# Binder notes: the two-histidine cleft of a 2'-5' RNA ligase

Two histidines, each in a His-X-Thr motif, mark the cleft of this target, the 2'-5' RNA ligase from Hymenobacteraceae. In this enzyme family, such paired motifs form the catalytic site. The binder is a 63-residue, three-helix miniprotein that lays its first helix along the cleft. The structures and effects on this page are computed by a prediction model, not measured, and real binding may differ.

Target sequence: MIAITSLLDKQTSERVSELTQLLEDKFGLNGVKITPYPHLTLLTAEIPDMEELKQYLELTCYEAQNFKIRTTGLGIFPGEHPVIYIPVLRTPPLNQFHGRLHSDVSEMSTEMGVYYNTNLWLPHITLALGDTTPPILGPVLSFLCQFNFNWEITLDNLTILQKCGEYYLKDEEFRFGRRELIY

Starting binder: SDEEEVEAMALEFFILAEEVFIYKGGNISEEFMELFQEMLEAIKNGEPDEELLERFRAVVRSQ

Computed backbone of the complex, before any changes:
Amino acid sequence: MIAITSLLDKQTSERVSELTQLLEDKFGLNGVKITPYPHLTLLTAEIPDMEELKQYLELTCYEAQNFKIRTTGLGIFPGEHPVIYIPVLRTPPLNQFHGRLHSDVSEMSTEMGVYYNTNLWLPHITLALGDTTPPILGPVLSFLCQFNFNWEITLDNLTILQKCGEYYLKDEEFRFGRRELIY
Amino acid sequence: SDEEEVEAMALEFFILAEEVFIYKGGNISEEFMELFQEMLEAIKNGEPDEELLERFRAVVRSQ
Repeated sequence: MIAITSLLDKQTSERVSELTQLLEDKFGLNGVKITPYPHLTLLTAEIPDMEELKQYLELTCYEAQNFKIRTTGLGIFPGEHPVIYIPVLRTPPLNQFHGRLHSDVSEMSTEMGVYYNTNLWLPHITLALGDTTPPILGPVLSFLCQFNFNWEITLDNLTILQKCGEYYLKDEEFRFGRRELIY
Repeated sequence: SDEEEVEAMALEFFILAEEVFIYKGGNISEEFMELFQEMLEAIKNGEPDEELLERFRAVVRSQ
């Protein structure tokens, strides 16, 4: 099982890291800090031919333009260890990009992660997971209400986030090749 | 490098764990929580290994 993600731009990554540091300082929440890169997950899949996938991603990203994605609000996924997140809006550009990527990758996969199907996908940026419990939600969300979560993010890469044999997935970042002004 | 490998393992672990907390959050097994904590500690120390990650993958599939 591999994951295809987009690493958040530098400004947004710094904002997320500041927020997660504040959650650790104020509430002792640090489960999310194990990930070195704030990111958006686009899909997961079982890929029998990783060379085919890499060649596809190289070409697709070379032809892609950077585009804007938007966030708003705060959310939770309920449970025994609730997840706190920033929702990403499914704007037409994002939906079109994700739909094409998901369709193309599915043709070279033996299985797709079901939660990333175009009818089910809830794009999000995670702020806390793993070490949360329901009683902490009230204080944490009240604290977070003082911040603005209406962000515009430049999406400019696809990155494979899994070690697969001798591959270093951190080094498999596919930057978008067409460089036009994006506002 | 060893740092790049640890970071790649940490990202895979995070994505797998997140899916469980999001979609299985009302029915998380003790076995999952034990391996989650073990993997967290290994990553914090810069010492996750492939065998531990394979065990974690197996538990995630069974959730």

The target's histidines are His39 and His124. In the starting model, the binder's Phe14 sits among the target's Val32, Ile34, Thr35, His39, Thr126 and Leu129, while the binder's Glu18 hydrogen-bonds to the target's His124 and Thr126. Each step below is compared with the baseline, the best design so far.

## Helix 1 over Thr35 and Leu161

The first step is a single mutation in the middle of helix 1. Predicted affinity class for Leu11Asp: compromised. In the baseline, the binder's Leu11 packs on the target's Thr35, Pro36 and Leu161. Asp11 keeps only Leu161 and lies close to the target's Asp171, which has the same charge. Nearby, the binder's Glu7 loses Pro36, and Phe14 loses Val32 and Thr126. A likely reason is that a charged side chain suits this largely nonpolar spot poorly. Leu11 stays.

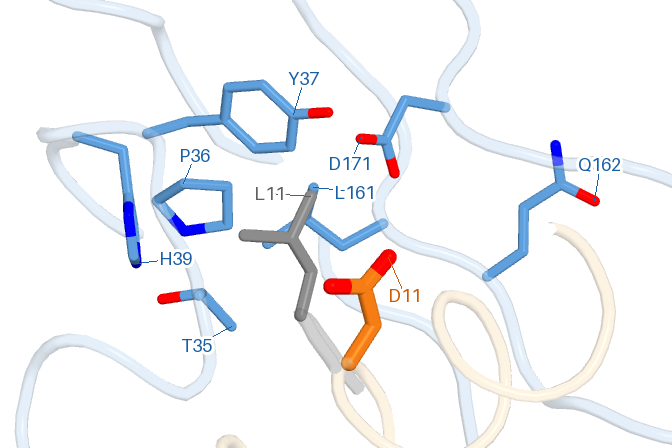
Close-up of Leu11Asp, with the old side chain in gray, the new one in orange and the target's Thr35, Pro36, Tyr37, His39, Leu161, Gln162 and Asp171 in blue. The close-ups each come from a single predicted structure, whose polar contacts are dashed; the discussion ignores those that don't recur across predictions.

The next step mutates the neighboring residue. Glu12Leu is expected to render the binder more potent at binding the target. Glu12 only grazes the target's Gln162 and Lys163, whereas Leu12 packs on Met1 and Leu161. Around it, the binder's Ala8 gains Leu169, Ile15 gains Thr41 and Leu16 gains Met1. The gain plausibly comes from giving nonpolar target residues a nonpolar partner. Glu12Leu is carried forward.

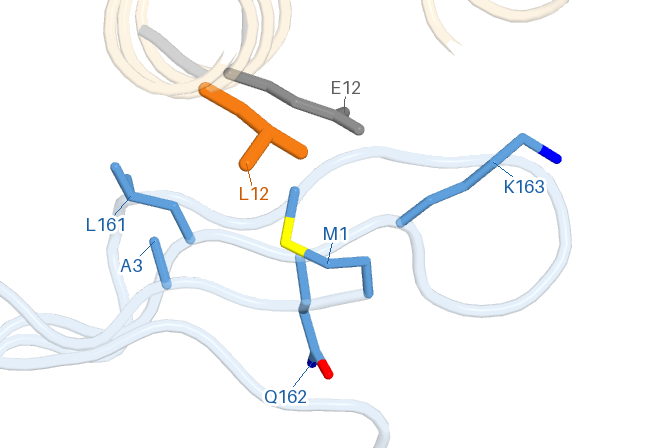
Close-up of Glu12Leu beside the target's Met1, Ala3, Leu161, Gln162 and Lys163.

Four mutations come together next: Leu11Met + Ile15Gly + Leu16Met + Glu50Leu. In this variant, the bond with the target is predicted to be weaker than in the baseline. Met11 still packs on the target's Tyr37, His39 and Leu161, but trades Thr35 for Pro36. Gly15 loses Ile15's packing on Ala3 and Thr41, and Met16 loses Leu16's hold on Met1. In helix 3, Leu50 packs on Cys164 in place of Glu50's salt bridge with Lys163. Lost nonpolar packing and a lost charge pair may both contribute, but the step cannot separate them. None of the four is kept.

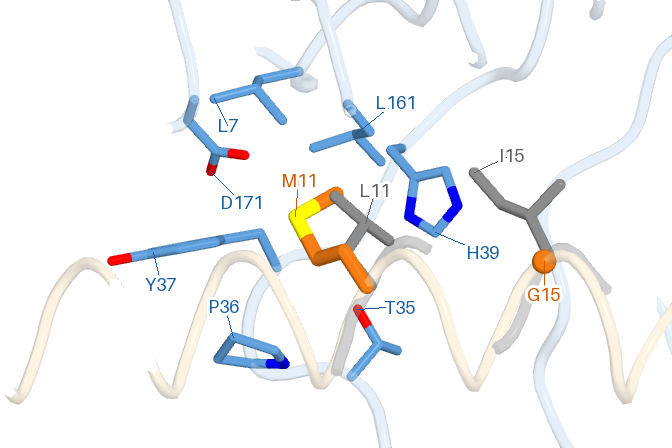
Close-up of Leu11Met and Ile15Gly near the target's Leu7, Thr35, Pro36, Tyr37, His39, Leu161 and Asp171.

## The Glu80 loop and the start of helix 1

Gly25 sits in the binder's loop between helices 1 and 2. Predicted affinity class for Gly25Pro: unaltered. Gly25 shares a backbone-to-backbone hydrogen bond with the target's Glu80. Pro25 lacks it and makes only light contact with Pro78, Gly79 and Glu80. The hydrogen bond from the backbone of the binder's Ile28 to Glu80 goes too. Proline's limited capacity for backbone hydrogen bonding fits the local loss, but the contacts do not explain why the overall prediction holds steady. The baseline keeps Gly25.

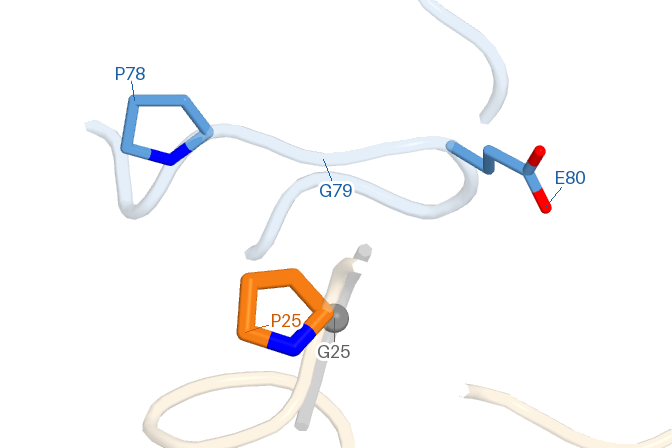
Close-up of Gly25Pro beside the target's Pro78, Gly79 and Glu80.

Near the start of helix 1, the following step reverses a charge. Glu5Arg is expected to render the binder neither more nor less potent at binding the target. Glu5 packs on the target's Tyr167 and Tyr168, and Arg5 keeps only a faint touch on Tyr168. This suggests that the packing here counts for little in this baseline. Glu5 remains.

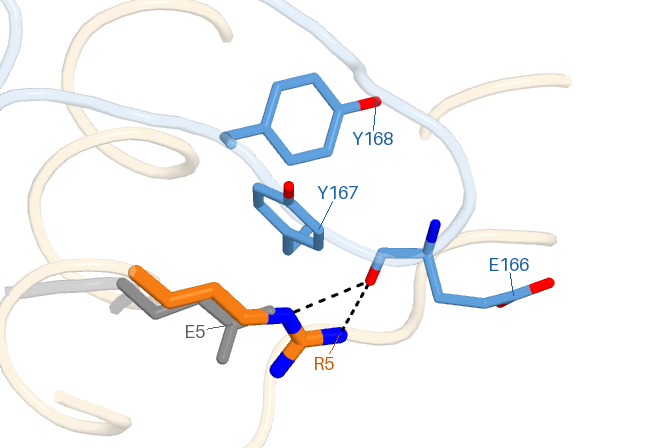
Close-up of Glu5Arg near the target's Glu166, Tyr167 and Tyr168.

## Helix 2 over Ile34, and helix 1 again

Leu40 faces the target from helix 2. In the Leu40Thr variant, the bond with the target is predicted to be stronger than in the baseline. Both side chains pack on the target's Ile34, so the smaller, more polar threonine gives up no listed contact. The binder's Glu54 also gains a hydrogen bond to Tyr168. That may help, though the contacts explain the gain only in part. Leu40Thr joins the baseline.

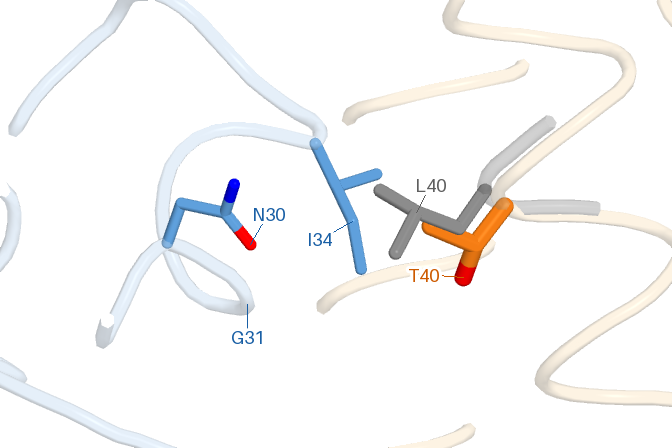
Close-up of Leu40Thr beside the target's Asn30, Gly31 and Ile34.

Another group follows: Met9Ala + Leu11Phe + Leu12Gln + Tyr23His. Predicted affinity class for the combination: improved. Phe11 keeps Leu11's packing on the target's Thr35, His39 and Leu161 and adds Thr5. Gln12 packs on Gln162, where Leu12 had packed on Tyr168. Ala9 gives up Met9's contact with Tyr168, and His23 stays on Tyr115, as Tyr23 did. The larger aromatic ring at position 11 is a plausible contributor, but this step does not isolate it. All four mutations are carried forward, so Gln12 replaces the earlier Leu12.

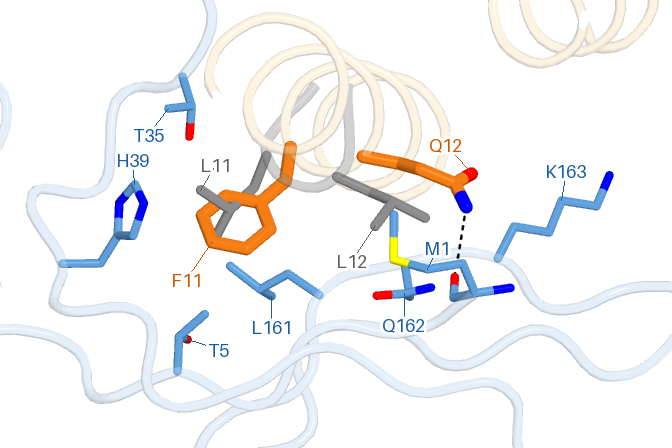
Close-up of Leu11Phe and Leu12Gln near the target's Met1, Thr5, Thr35, His39, Leu161, Gln162 and Lys163.

## The Lys170 end and the helix 1 core

The next group spans helices 1 and 2: Glu4Gln + Ala8His + Met33Ser + Phe36Tyr. Together they are expected to render the binder far less potent at binding the target. Glu4 forms a salt bridge with the target's Lys170, and uncharged Gln4 makes no steady contact. His8 gains hydrogen bonds to the backbone of Leu169 and Asp171, yet Ser33 loses Met33's packing on His81. Tyr36 keeps Gly130 but loses Ile34. The lost charge pair and nonpolar packing may outweigh what His8 gains, with no single culprit identified. The baseline is unchanged.

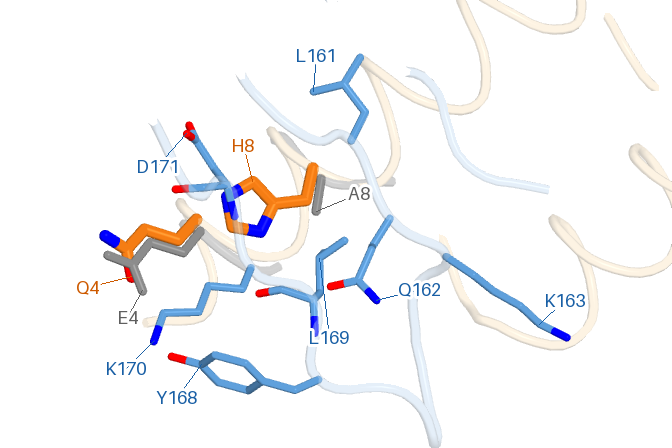
Close-up of Ala8His and Glu4Gln near the target's Leu161, Gln162, Lys163, Tyr168, Leu169, Lys170 and Asp171.

Now the mutations are Ala10Pro + Phe14Trp + Ile22Val + Lys44Gly. In this variant, the bond with the target is predicted to be far weaker than in the baseline. Ala10 packs on the target's Ile34, Phe14 fills the cleft, Ile22 packs on Phe77 and Val83, and Lys44 grazes Asn30. The model places the variant too uncertainly for its new contacts to be read. Proline often disturbs a helix, which may be part of the problem, but the four effects remain entangled. None is adopted.

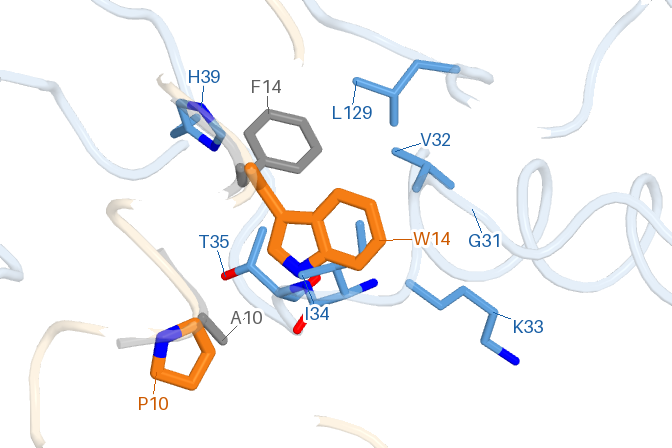
Close-up of Phe14Trp and Ala10Pro, with the variant laid onto the earlier design's pose, near the target's Gly31, Val32, Lys33, Ile34, Thr35, His39 and Leu129.

## Lys44 and the Glu80 loop

Lys44 lies at the edge of the interface, on helix 2. Predicted affinity class for Lys44Leu: severely compromised. Lys44 barely reaches the target's Asn30, and Leu44 makes no steady contact at all. Farther away, the binder's Ala10 loses Ile34, while Phe11 loses Thr5 and His39 and gains Pro36. So slight a local change does not account for so large a drop. Lys44 stays.

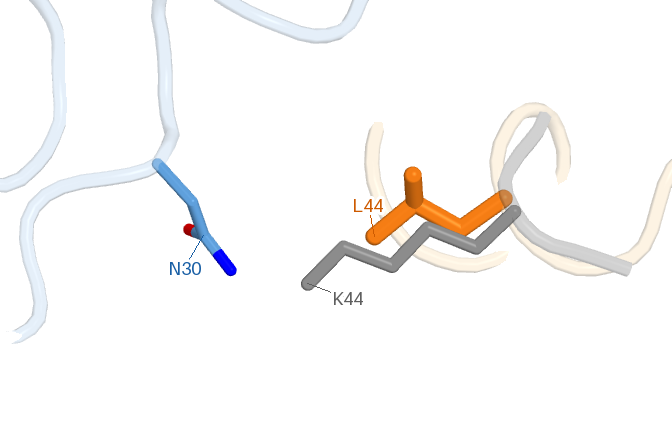
Close-up of Lys44Leu near the target's Asn30.

Gly25Pro returns, this time on the newer baseline. It is expected to render the binder far less potent at binding the target. The hydrogen bond with the target's Glu80 again gives way to light contact. This time the binder's Glu5 also loses Tyr168, Phe11 loses Thr5 and Gln12 loses Gln162. The newer baseline may depend more on a precise fit, although that remains a guess. Gly25 is retained.

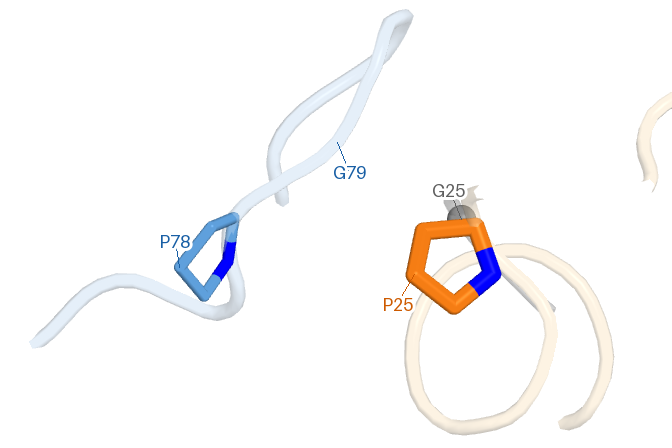
Close-up of Gly25Pro on the newer baseline, beside the target's Pro78 and Gly79.

## Helix 1 from end to end

This step combines Glu4Tyr + Ala10Met + Phe14Leu + Asn27Ile. In this variant, the bond with the target is predicted to be far weaker than in the baseline. The binder shifts to a different pose, and none of the four new side chains holds a steady contact. Gone are Glu4's salt bridge with the target's Lys170, Ala10's packing on Ile34 and Phe14's broad contact across the cleft. Leucine is smaller than phenylalanine and may fill the cleft less well, but the mutations cannot be judged separately. The baseline stands.

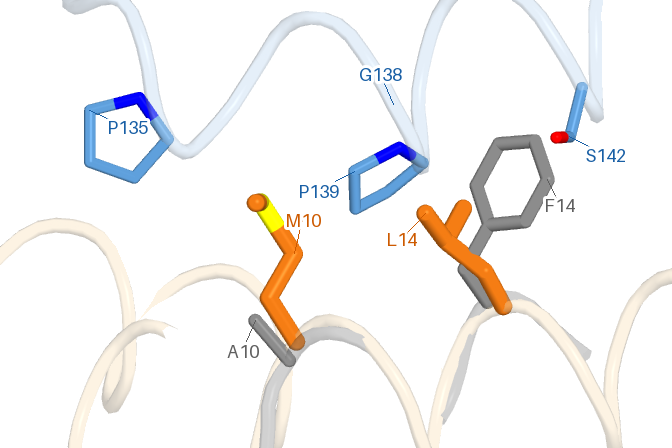
Close-up of Phe14Leu and Ala10Met, with the old binder laid onto the new pose, near the target's Pro135, Gly138, Pro139 and Ser142.

Charged positions change next: Glu5Arg + Glu18Lys + Arg57Ser + Arg61Lys. Predicted affinity class for the combination: severely compromised. In the baseline, Glu18 hydrogen-bonds to the target's His124 and Thr126, and Arg61 forms a salt bridge with Glu46. No reliable pose emerges, so the replacements' contacts are unknown. Glu5Arg alone was neutral on an earlier baseline, and the charge reversal at Glu18 is one possible cause among several. All four original residues remain.

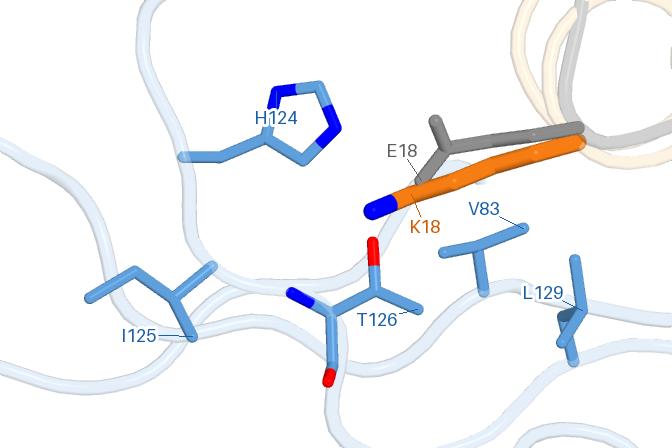
Close-up of Glu18Lys, with the variant laid onto the earlier design's pose, near the target's Val83, His124, Ile125, Thr126 and Leu129.

A single mutation then revisits position 11. Phe11Leu is expected to render the binder far less potent at binding the target. Leu11 keeps Thr35, His39 and Leu161 and gains Tyr37, but loses Thr5. The binder's Gln12 also lets go of Gln162. Leucine's smaller, non-aromatic side chain probably fills this pocket less completely. Phe11 stays.

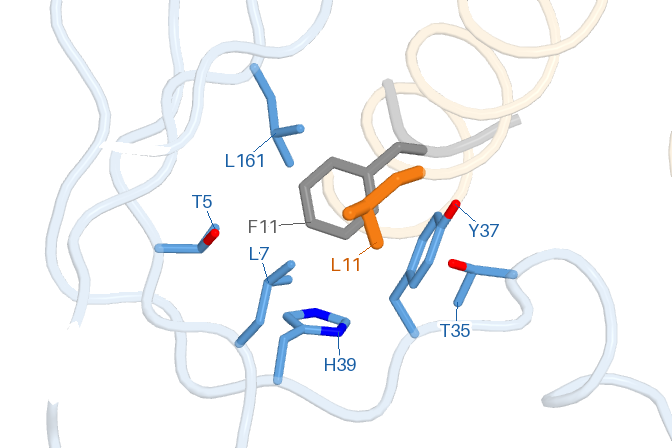
Close-up of Phe11Leu near the target's Thr5, Leu7, Thr35, Tyr37, His39 and Leu161.

One turn of attention moves to its neighbor. In the Ala10Gly variant, the bond with the target is predicted to be far weaker than in the baseline. Ala10 packs on the target's Ile34, while Gly10 merely brushes Ile34 and Thr35. The binder's Phe36 also loses Ile34, and Glu50 loses its salt bridge with Lys163. Glycine has no side chain to pack with, which may loosen this contact. Ala10 is kept.

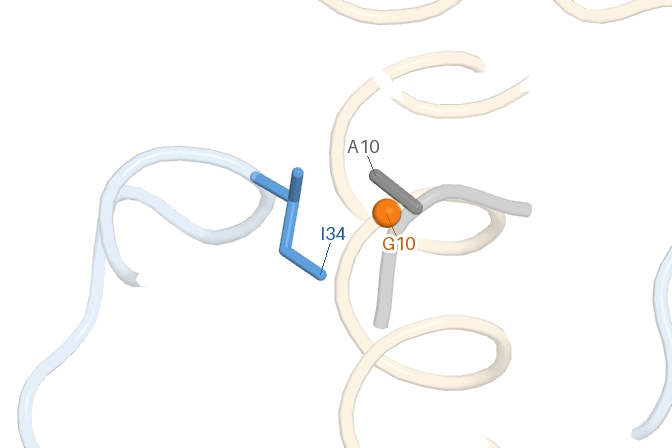
Close-up of Ala10Gly beside the target's Ile34.

Four more mutations are tested together: Ala10Asp + Phe11Thr + Phe21Tyr + Phe36Tyr. Predicted affinity class for the combination: severely compromised. The baseline's Phe21 packs on the target's His81, Leu129 and Gly130, and Phe36 on Ile34 and Gly130. The variant has no dependable pose to compare. Adding polarity at four packed positions is a plausible cause, without showing which matters most. The baseline does not change.

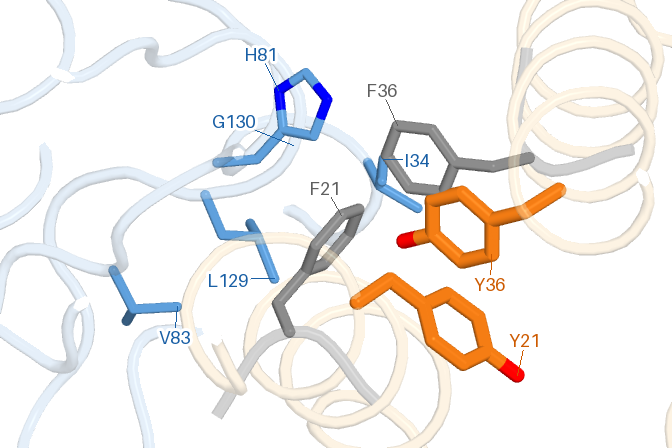
Close-up of Phe21Tyr and Phe36Tyr, with the variant laid onto the earlier design's pose, near the target's Ile34, His81, Val83, Leu129 and Gly130.

## The overall best design

The best design is the one reached with Met9Ala + Leu11Phe + Leu12Gln + Tyr23His, which also carries Leu40Thr. Its binding is predicted to be far stronger than that of the starting binder.

Final binder: SDEEEVEAAAFQFFILAEEVFIHKGGNISEEFMELFQEMTEAIKNGEPDEELLERFRAVVRSQ

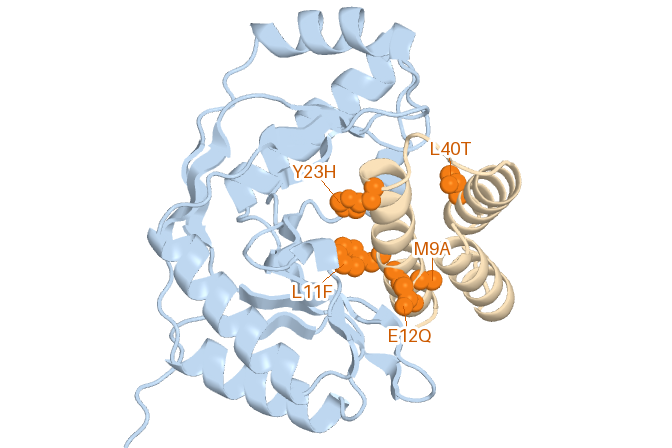
The whole final complex, with the target in pale blue, the binder in pale orange and the side chains that differ from the start as orange spheres.

## What this target wants from a binder

The predictions favor a helix that fills the cleft with nonpolar side chains. Position 11 has the clearest case: phenylalanine against the target's Thr5, Thr35, His39 and Leu161. Aspartate is unfavorable there in the starting design, and leucine costs a great deal in the final one. Position 10 favors alanine against Ile34, since glycine alone is far worse; larger, charged or proline replacements were seen only in groups.

Phe14, Phe21 and Phe36 supply broad nonpolar packing around Ile34, Leu129 and Gly130. Keeping them is the cautious choice, though their replacements were never tested alone. The same doubt covers acidic Glu18, which meets His124 and Thr126, and the outer charge pairs: Glu4 with Lys170, Glu50 with Lys163 and Arg61 with Glu46.

Other positions depend on context. Gly25, which bonds to Glu80 through its backbone, tolerates proline early but not late. Position 12 favors leucine over glutamate at first, yet glutamine sits in the best design. Threonine is preferred to leucine at position 40, and Lys44 is best left alone, for reasons the contacts do not reveal. Above all, the predictions advise against putting charge at position 11 or trimming the side chains at positions 10 and 11.